# Designing a nanobody against a Streptomyces DUF1330 domain-containing protein

Target, a DUF1330 domain-containing protein from Streptomyces: MPAYIIARSHLKDSSEESKRGMQEYVEAYLRVVEDHPHTHLAQGVVAEVLEGEPREGAYFIQEFPSKEAALEFYHSPEYQKAVAIRQRHSVTEMILVDGAFEYQAD

Starting nanobody, numbered sequentially along the chain: QVQLVQSGGGLVQAGGSLRLSCAASVRDQNVVLMGWYRQAPGKQRELVADILNTGIDDYADSGKGRFTISRDNAKNTVYLQMNRLKPEDTAVYYCHATLIRITPKEAWGQGTQVTVSS

Predicted starting complex, target first:
């Protein structure tokens, strides 16, 4: 059964240090991804707020082969090093959601 | 099969402006990072500016305050607006992208010459 990491993230501030730190985080993340395959389903920037209060930040939807694969990635020592960089420079909410079913894209 | 198609560039007088464009021709891949590098004769290729798919931008010191990077995620296109150009901005400018669906990939544009005359 697939599982999904859904996250929202925004910079703590617009300083050069924070922007460079997030670039560093992305580079570290991309290196870790090679050992923990998952699919990026969204591009991050909110296209439109359809209901509710606007929220700061970009959204990420990542599909993993299983809940166990998602947890192995999140808790891996390599990813946790990247998390430290991300948490220094951004405010992030991150959740893991079980998939409802398996499907194949047409 | 990632193809980066660059446009813009050319010859301009010092103080002038140019806008560079680069479109990523992709299927089924998320373009995480797009940016611009430049290389002058006898120098190493250096970052000019890049921008994440989140809109977070970063600039090298050489163009800070004069250059603006932006992107259109729907078109997978990045732009570099270069104002108040100086002769030292003369270089070949390369578009760069980092893409992912499952495994990260990098792609480079062919380069475009920017020449700033005094």
């Amino acid at each position: 059964m697939p599982a999904y990491i859904i996250a929202r993230s925004h910079l703590k501030d617009s300083s050069e240090e924070s922007k460079r730190g997030m670039q560093e985080y992305v580079e570290a993340y991309l290196r870790v991804v090679e050992d923990h395959p998952h699919t990026h389903l969204a591009q991050g920037v909110v296209a439109e707020v359809l209901e509710g209060e606007p929220r700061e930040g970009a959204y990420f939807i990542q599909e993993f082969p299983s809940k166990e694969a998602a947890l192995e990635f999140y808790h891996s020592p390599e990813y946790q090093k990247a998390v430290a960089i991300r948490q220094r420079h951004s405010v992030t909410e991150m959740i893991l959601v079980d998939g409802a079913f398996e499907y194949q894209a047409d | 099969q990632v193809q980066l198609v660059q446009s813009g560039g050319g010859l301009v007088q010092a103080g002038g402006s140019l806008r560079l464009s680069c479109a990523a021709s992709v299927r089924d891949q998320n373009v995480v990072l797009m940016g611009w590098y430049r290389q002058a004769p006898g120098k190493q290729r250096e970052l000019v500016a890049d921008i994440l798919n989140t809109g977070i931008d970063d600039y090298a010191d050489s163009g800070k305050g004069r250059f603006t990077i932006s992107r259109d995620n729907a078109k997978n296109t990045v732009y570099l607006q270069m104002n108040r150009l100086k002769p030292e901005d003369t270089a070949v400018y390369y578009c760069h992208a980092t893409l992912i669906r499952i495994t990260p990939k990098e792609a480079w544009g062919q380069g475009t010459q920017v020449t700033v005359s005094s």

All structures and binding effects described here are computed, not measured at the bench.

## CDR3 and its neighboring loops

The first mutant combines V32→I in the binder's CDR1 with I100→N in CDR3, and the calculation strongly disfavors it against the starting baseline. V32 only grazes target V26, whereas I100 rests against target V33 and H40. The mutant has no reliable predicted pose. A polar amide may suit that patch poorly, but either substitution could be responsible.

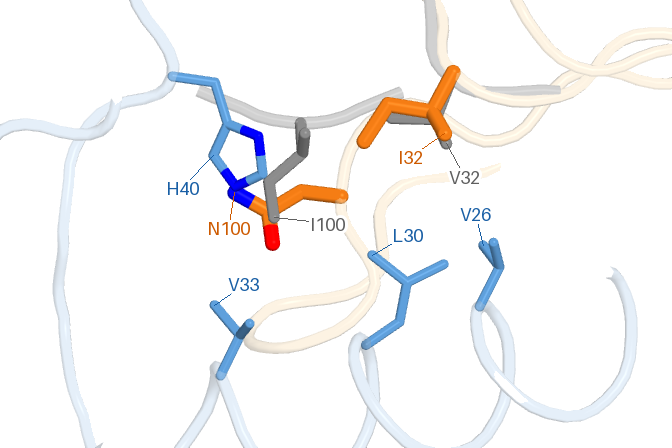
I100→N and V32→I overlaid on the baseline pose near target V26, L30, V33 and H40, with old side chains gray, new ones orange and target residues blue. These views use one predicted model apiece and draw its polar contacts as dashes; the text counts only contacts that most of the models share.

Pairing D57→R in CDR2 with I100→V is also strongly disfavored. D57 forms a salt bridge with target K19, so arginine would replace attraction with repulsion, while valine offers target V33 and H40 less surface. Both explanations are tentative, since the mutant cannot be placed with confidence.

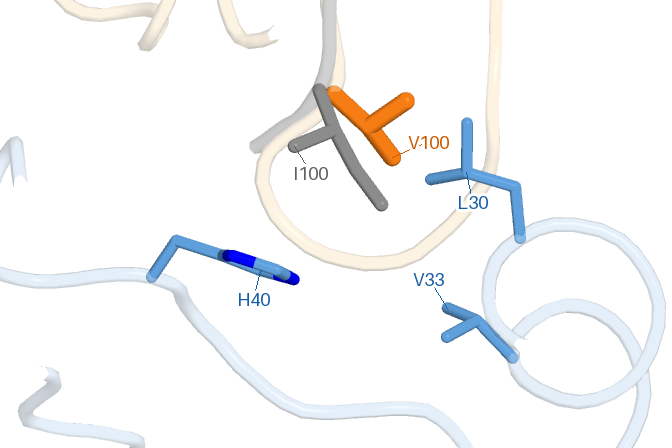
I100→V overlaid on the baseline pose near target L30, V33 and H40.

Next come I100→N and R101→V, which the calculation disfavors by a wide margin. Beside the packing of I100, the backbone of R101 hydrogen-bonds to that of target H40. Changing both neighbors may unsettle this stretch of CDR3, though no dependable pose shows how.

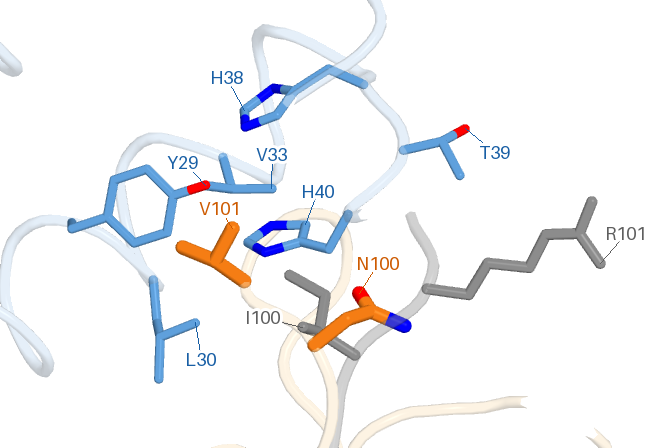
R101→V and I100→N overlaid on the baseline pose near target V33, H38, T39 and H40.

The CDR2 pair L52→A and D57→P is heavily disfavored. Alanine removes most of a side chain lying against target Q23 and V26. Proline gives up the charge facing target K19 and restricts the backbone. The pose is again uncertain, and the starting design remains the baseline.

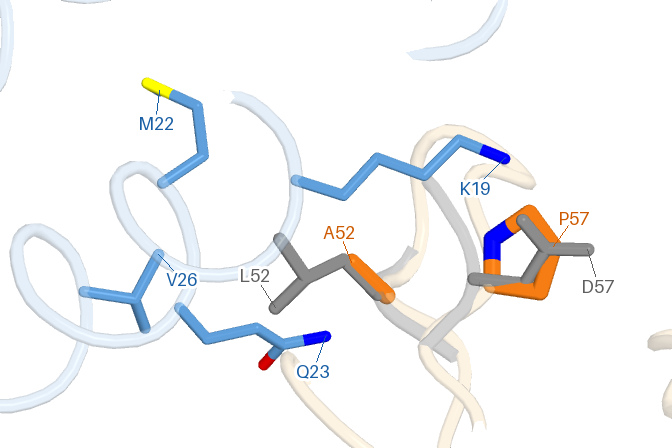
L52→A and D57→P overlaid on the baseline pose near target K19, M22, Q23 and V26.

## The target's helix and sheet

D50→Q with T54→I, both in CDR2, is favored by the calculation. D50 hydrogen-bonds to Q23 on the target helix, and Q50 packs against it instead. I54 keeps threonine's contacts with target A58 and F60 and adds target G44. A fully nonpolar side chain plausibly suits this hydrophobic part of the sheet, although the credit belongs to the pair. Both enter the baseline.

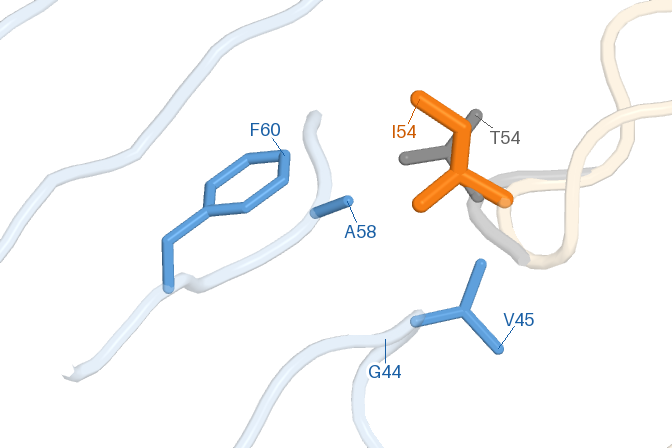
T54→I beside target G44, V45, A58 and F60.

The next mutant, L33→K in CDR1 with T98→I in CDR3, is favored too. L33 merely brushes target Q23, but K33 forms a salt bridge with target E27. Position 98 hardly reaches target L30 before or after. The new charge pair is the likelier explanation, though it is not tested alone, and a hydrogen bond also appears between the binder's V31 backbone and target Q43. Both substitutions are carried forward.

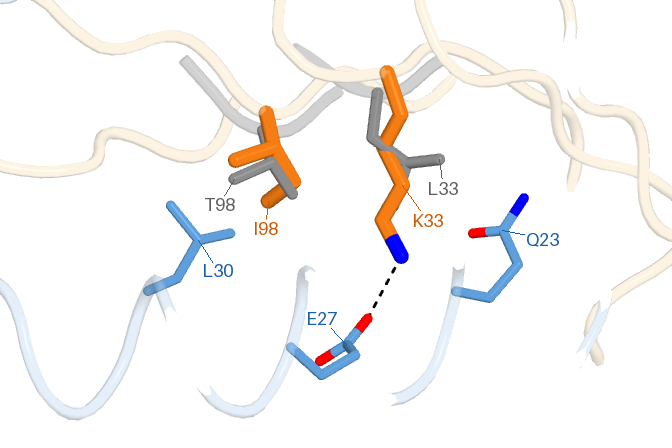
L33→K and T98→I with target Q23, E27 and L30.

## Along CDR3

E106→D is neither favored nor disfavored. Neither acid makes a lasting target contact, so shortening the side chain while keeping its charge presumably changes little. The baseline retains E106.

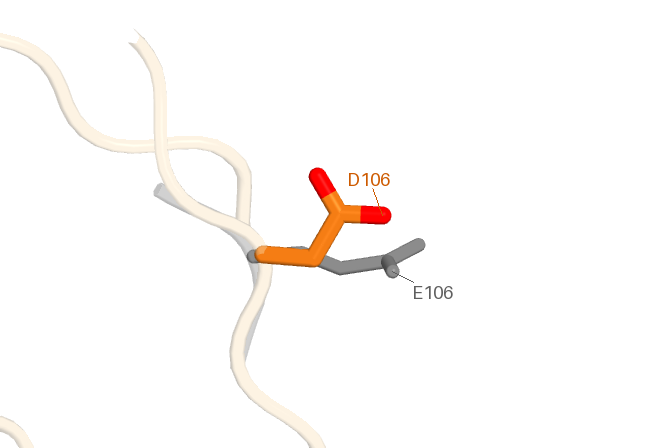
E106→D, with no target residue near enough to draw.

With R101→T, the calculation disfavors the mutant. Threonine preserves the backbone pairing with target H40 but loses arginine's packing against target T39, and binder I102 loses touch with target H38. Arginine may be useful here for its long side chain, since it forms no salt bridge with the target.

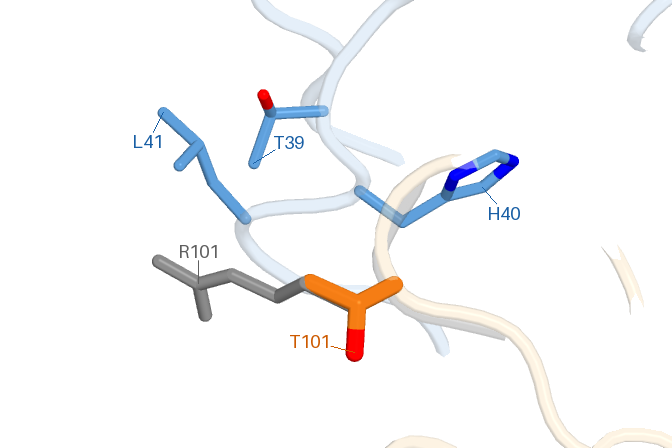
R101→T beside target T39, H40 and L41.

Combining R101→N with I102→Y is likewise disfavored. N101 only skims target H38, T39 and H40, without the backbone hydrogen bond. Y102 keeps isoleucine's contacts with target P37 and H38 but loses target T39. A looser fit along this segment may explain the result, though the two effects cannot be separated.

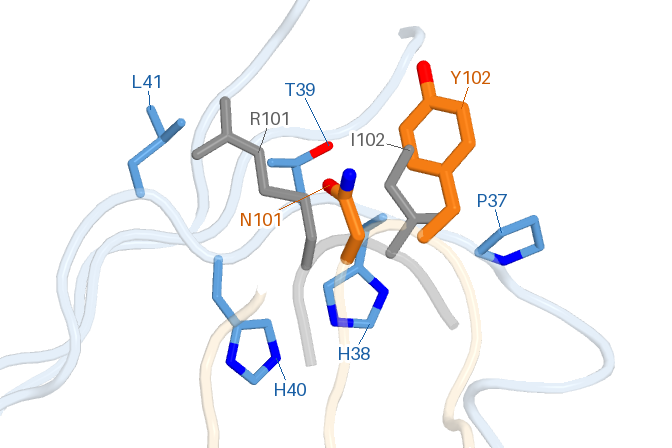
I102→Y and R101→N along target P37 through L41.

P104→I on its own is strongly disfavored. Proline sits against target L30, while isoleucine also reaches target V33 and E34, so these contacts do not explain the penalty. Proline's ring restricts the backbone and may hold CDR3 in a useful shape. Consistent with this, binder I102 loses its contact with target P37.

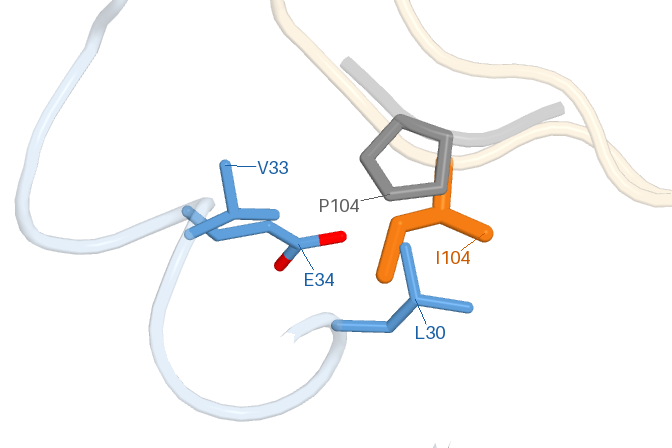
P104→I against target L30, V33 and E34.

## CDR1 and the target strand

N30→F is favored by the calculation and joins the baseline. Asparagine hydrogen-bonds to the backbone of target H40 and touches target Q43. Phenylalanine gives up that bond and lies along target H40, L41, A42 and Q43, while binder L52 gains contact with target M22. Covering the strand with a broad ring appears to be worth more than the polar interaction.

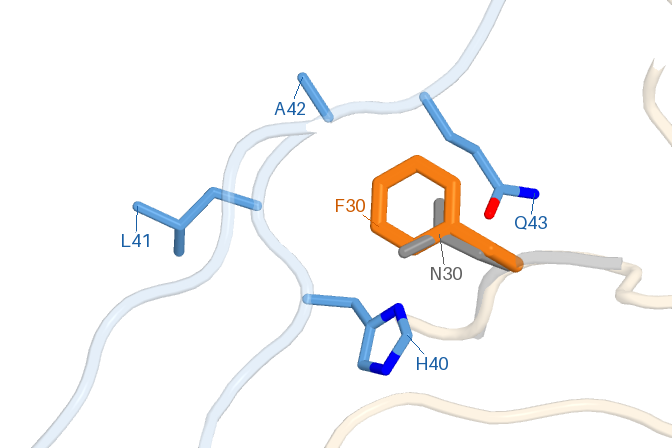
N30→F along target H40, L41, A42 and Q43.

At the same position, F30→Y is disfavored. Tyrosine covers the same residues and adds a hydrogen bond to the backbone of target L41. Elsewhere, binder V31 loses its bond to target Q43, and binder L52 its contact with target M22. The cause is unclear, but stripping water from the hydroxyl may cost more than the new bond returns.

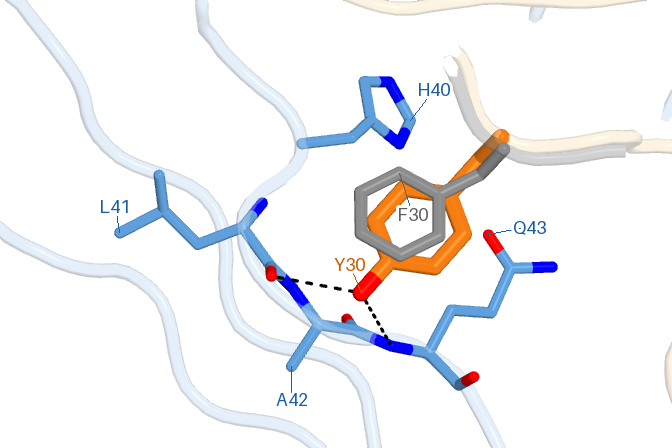
F30→Y along target H40, L41, A42 and Q43.

## Residues facing the target helix

The calculation is indifferent to Q50→D with D58→L, so the baseline stands. Q50 by now both packs against and hydrogen-bonds to target Q23, and aspartate keeps only the bond. L58 still touches target Q23 and replaces the salt bridge to target R20 with packing. Both positions may be tolerant, or the effects may cancel.

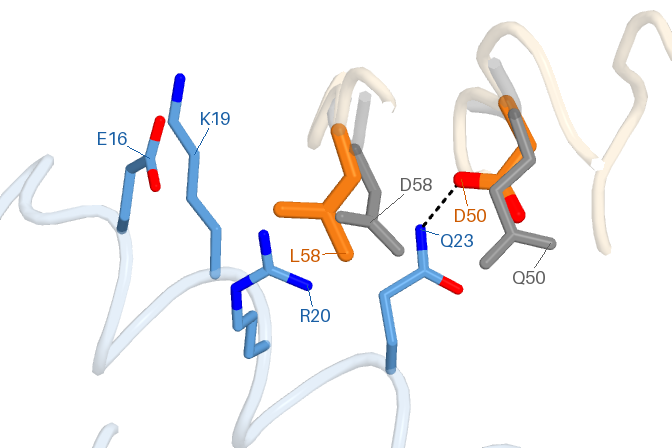
D58→L and Q50→D near target E16, K19, R20 and Q23.

In CDR3, I102→F with P104→I is heavily disfavored. I102 lies against target H38 and T39, whereas F102 finds no stable contact. I104 keeps proline's contacts with target L30 and V33, adding packing and a backbone hydrogen bond to target E34. Because P104→I alone was so costly on an earlier baseline, losing proline is probably much of the problem.

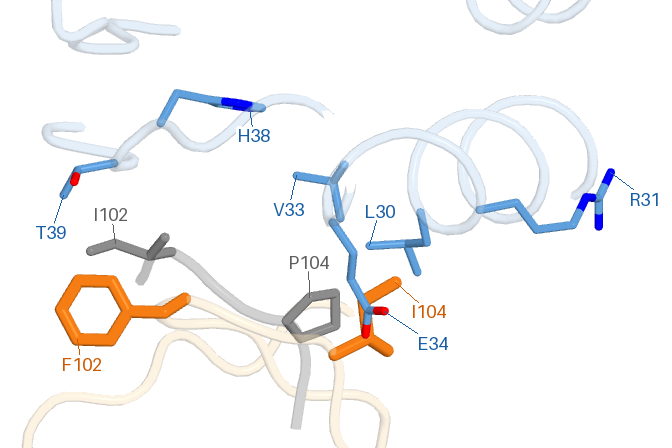
P104→I and I102→F near target L30, V33, E34, H38 and T39.

L52→Y with D58→E gives a CDR2 mutant that the calculation disfavors. Tyrosine hydrogen-bonds to target Q23 and E27 but loses leucine's contact with target M22. E58 bonds to target Q23 and lacks the salt bridge to target R20, while binder Q50 loses its hold on target Q23. The new polar contacts seem to come at the expense of existing ones.

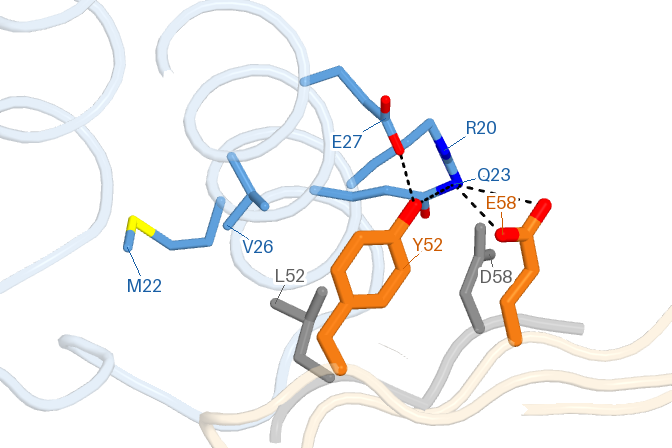
L52→Y and D58→E with target R20, M22, Q23, V26 and E27.

The single substitution L52→T is also disfavored. Leucine spans target M22, Q23 and V26, whereas threonine scarcely reaches target Q23, and binder Q50 loses its hydrogen bond there. This face of the helix appears to need a longer, nonpolar partner.

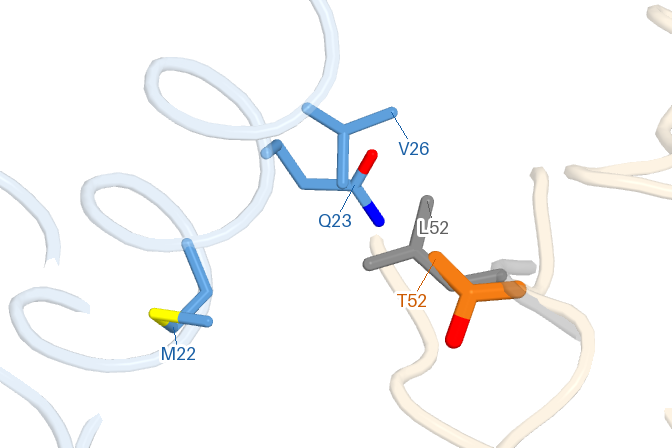
L52→T facing target M22, Q23 and V26.

## CDR3 beside target H40

Made alone, R101→N is disfavored by the calculation. The backbone bond to target H40 survives, but packing against target T39 disappears, as does the contact of binder I102 with target H38. Threonine shows the same pattern, which suggests that the side chain matters even where the hydrogen bond comes from the backbone.

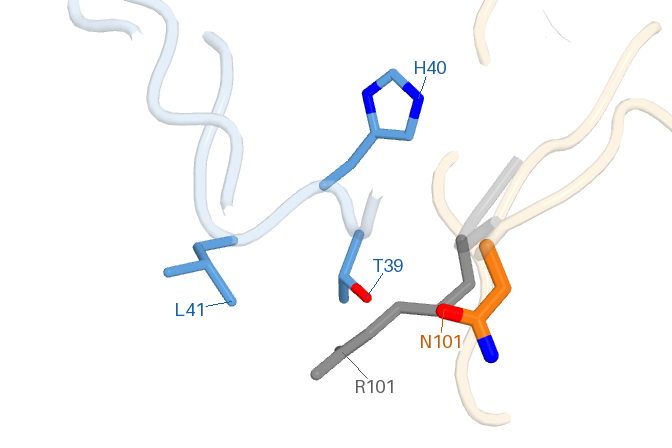
R101→N beside target T39, H40 and L41.

I100→L comes out about level with the baseline and is not kept. Both isomers rest against target H40, suggesting that either shape fits. Binder V31 loses its bond to target Q43 and binder L52 its contact with target M22, so those losses alone are weak explanations for the earlier penalties.

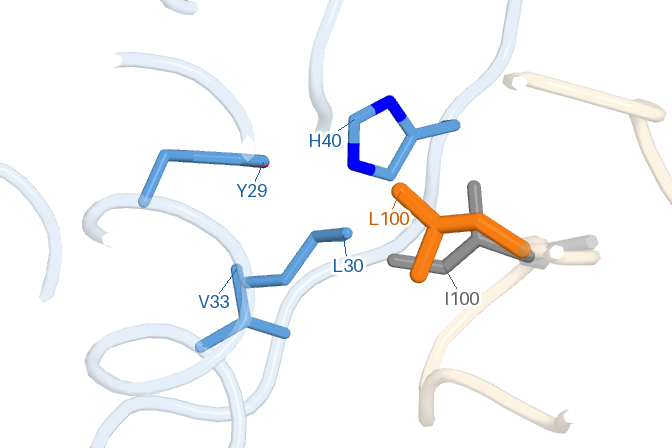
I100→L near target Y29, L30, V33 and H40.

## The whole interface

The best design carries N30→F, L33→K, D50→Q, T54→I and T98→I. The calculation strongly favors it over the start and predicts its interface with confidence.

Final nanobody: QVQLVQSGGGLVQAGGSLRLSCAASVRDQFVVKMGWYRQAPGKQRELVAQILNIGIDDYADSGKGRFTISRDNAKNTVYLQMNRLKPEDTAVYYCHAILIRITPKEAWGQGTQVTVSS

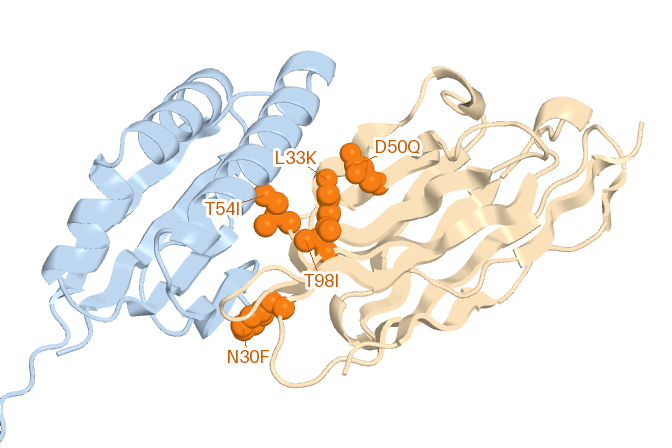
The final complex, with the target pale blue, the binder pale orange and side chains that differ from the start as orange spheres.

The predictions favor a binder that covers the target's helix and strands with nonpolar side chains. Single substitutions support phenylalanine at binder position 30, along target H40 to Q43, and leucine at 52, against target M22, Q23 and V26. Isoleucine at 54, on target A58 and F60, and lysine at 33, opposite target E27, are each favored as part of a pair. Binder D57 and D58 complement target K19 and R20, although neither is tested alone and one mutant tolerates leucine at 58.

In CDR3, the predictions favor isoleucine or leucine at 100, the long arginine side chain at 101 with its backbone paired to target H40, and proline at 104. Isoleucine is the safest choice at 102, where aromatic replacements appear only in disfavored pairs.

They argue against exchanging that proline for isoleucine, shortening binder residues 52 or 101, or adding a hydroxyl to the ring at 30. Extra contacts and hydrogen bonds do not by themselves improve predicted binding to this target.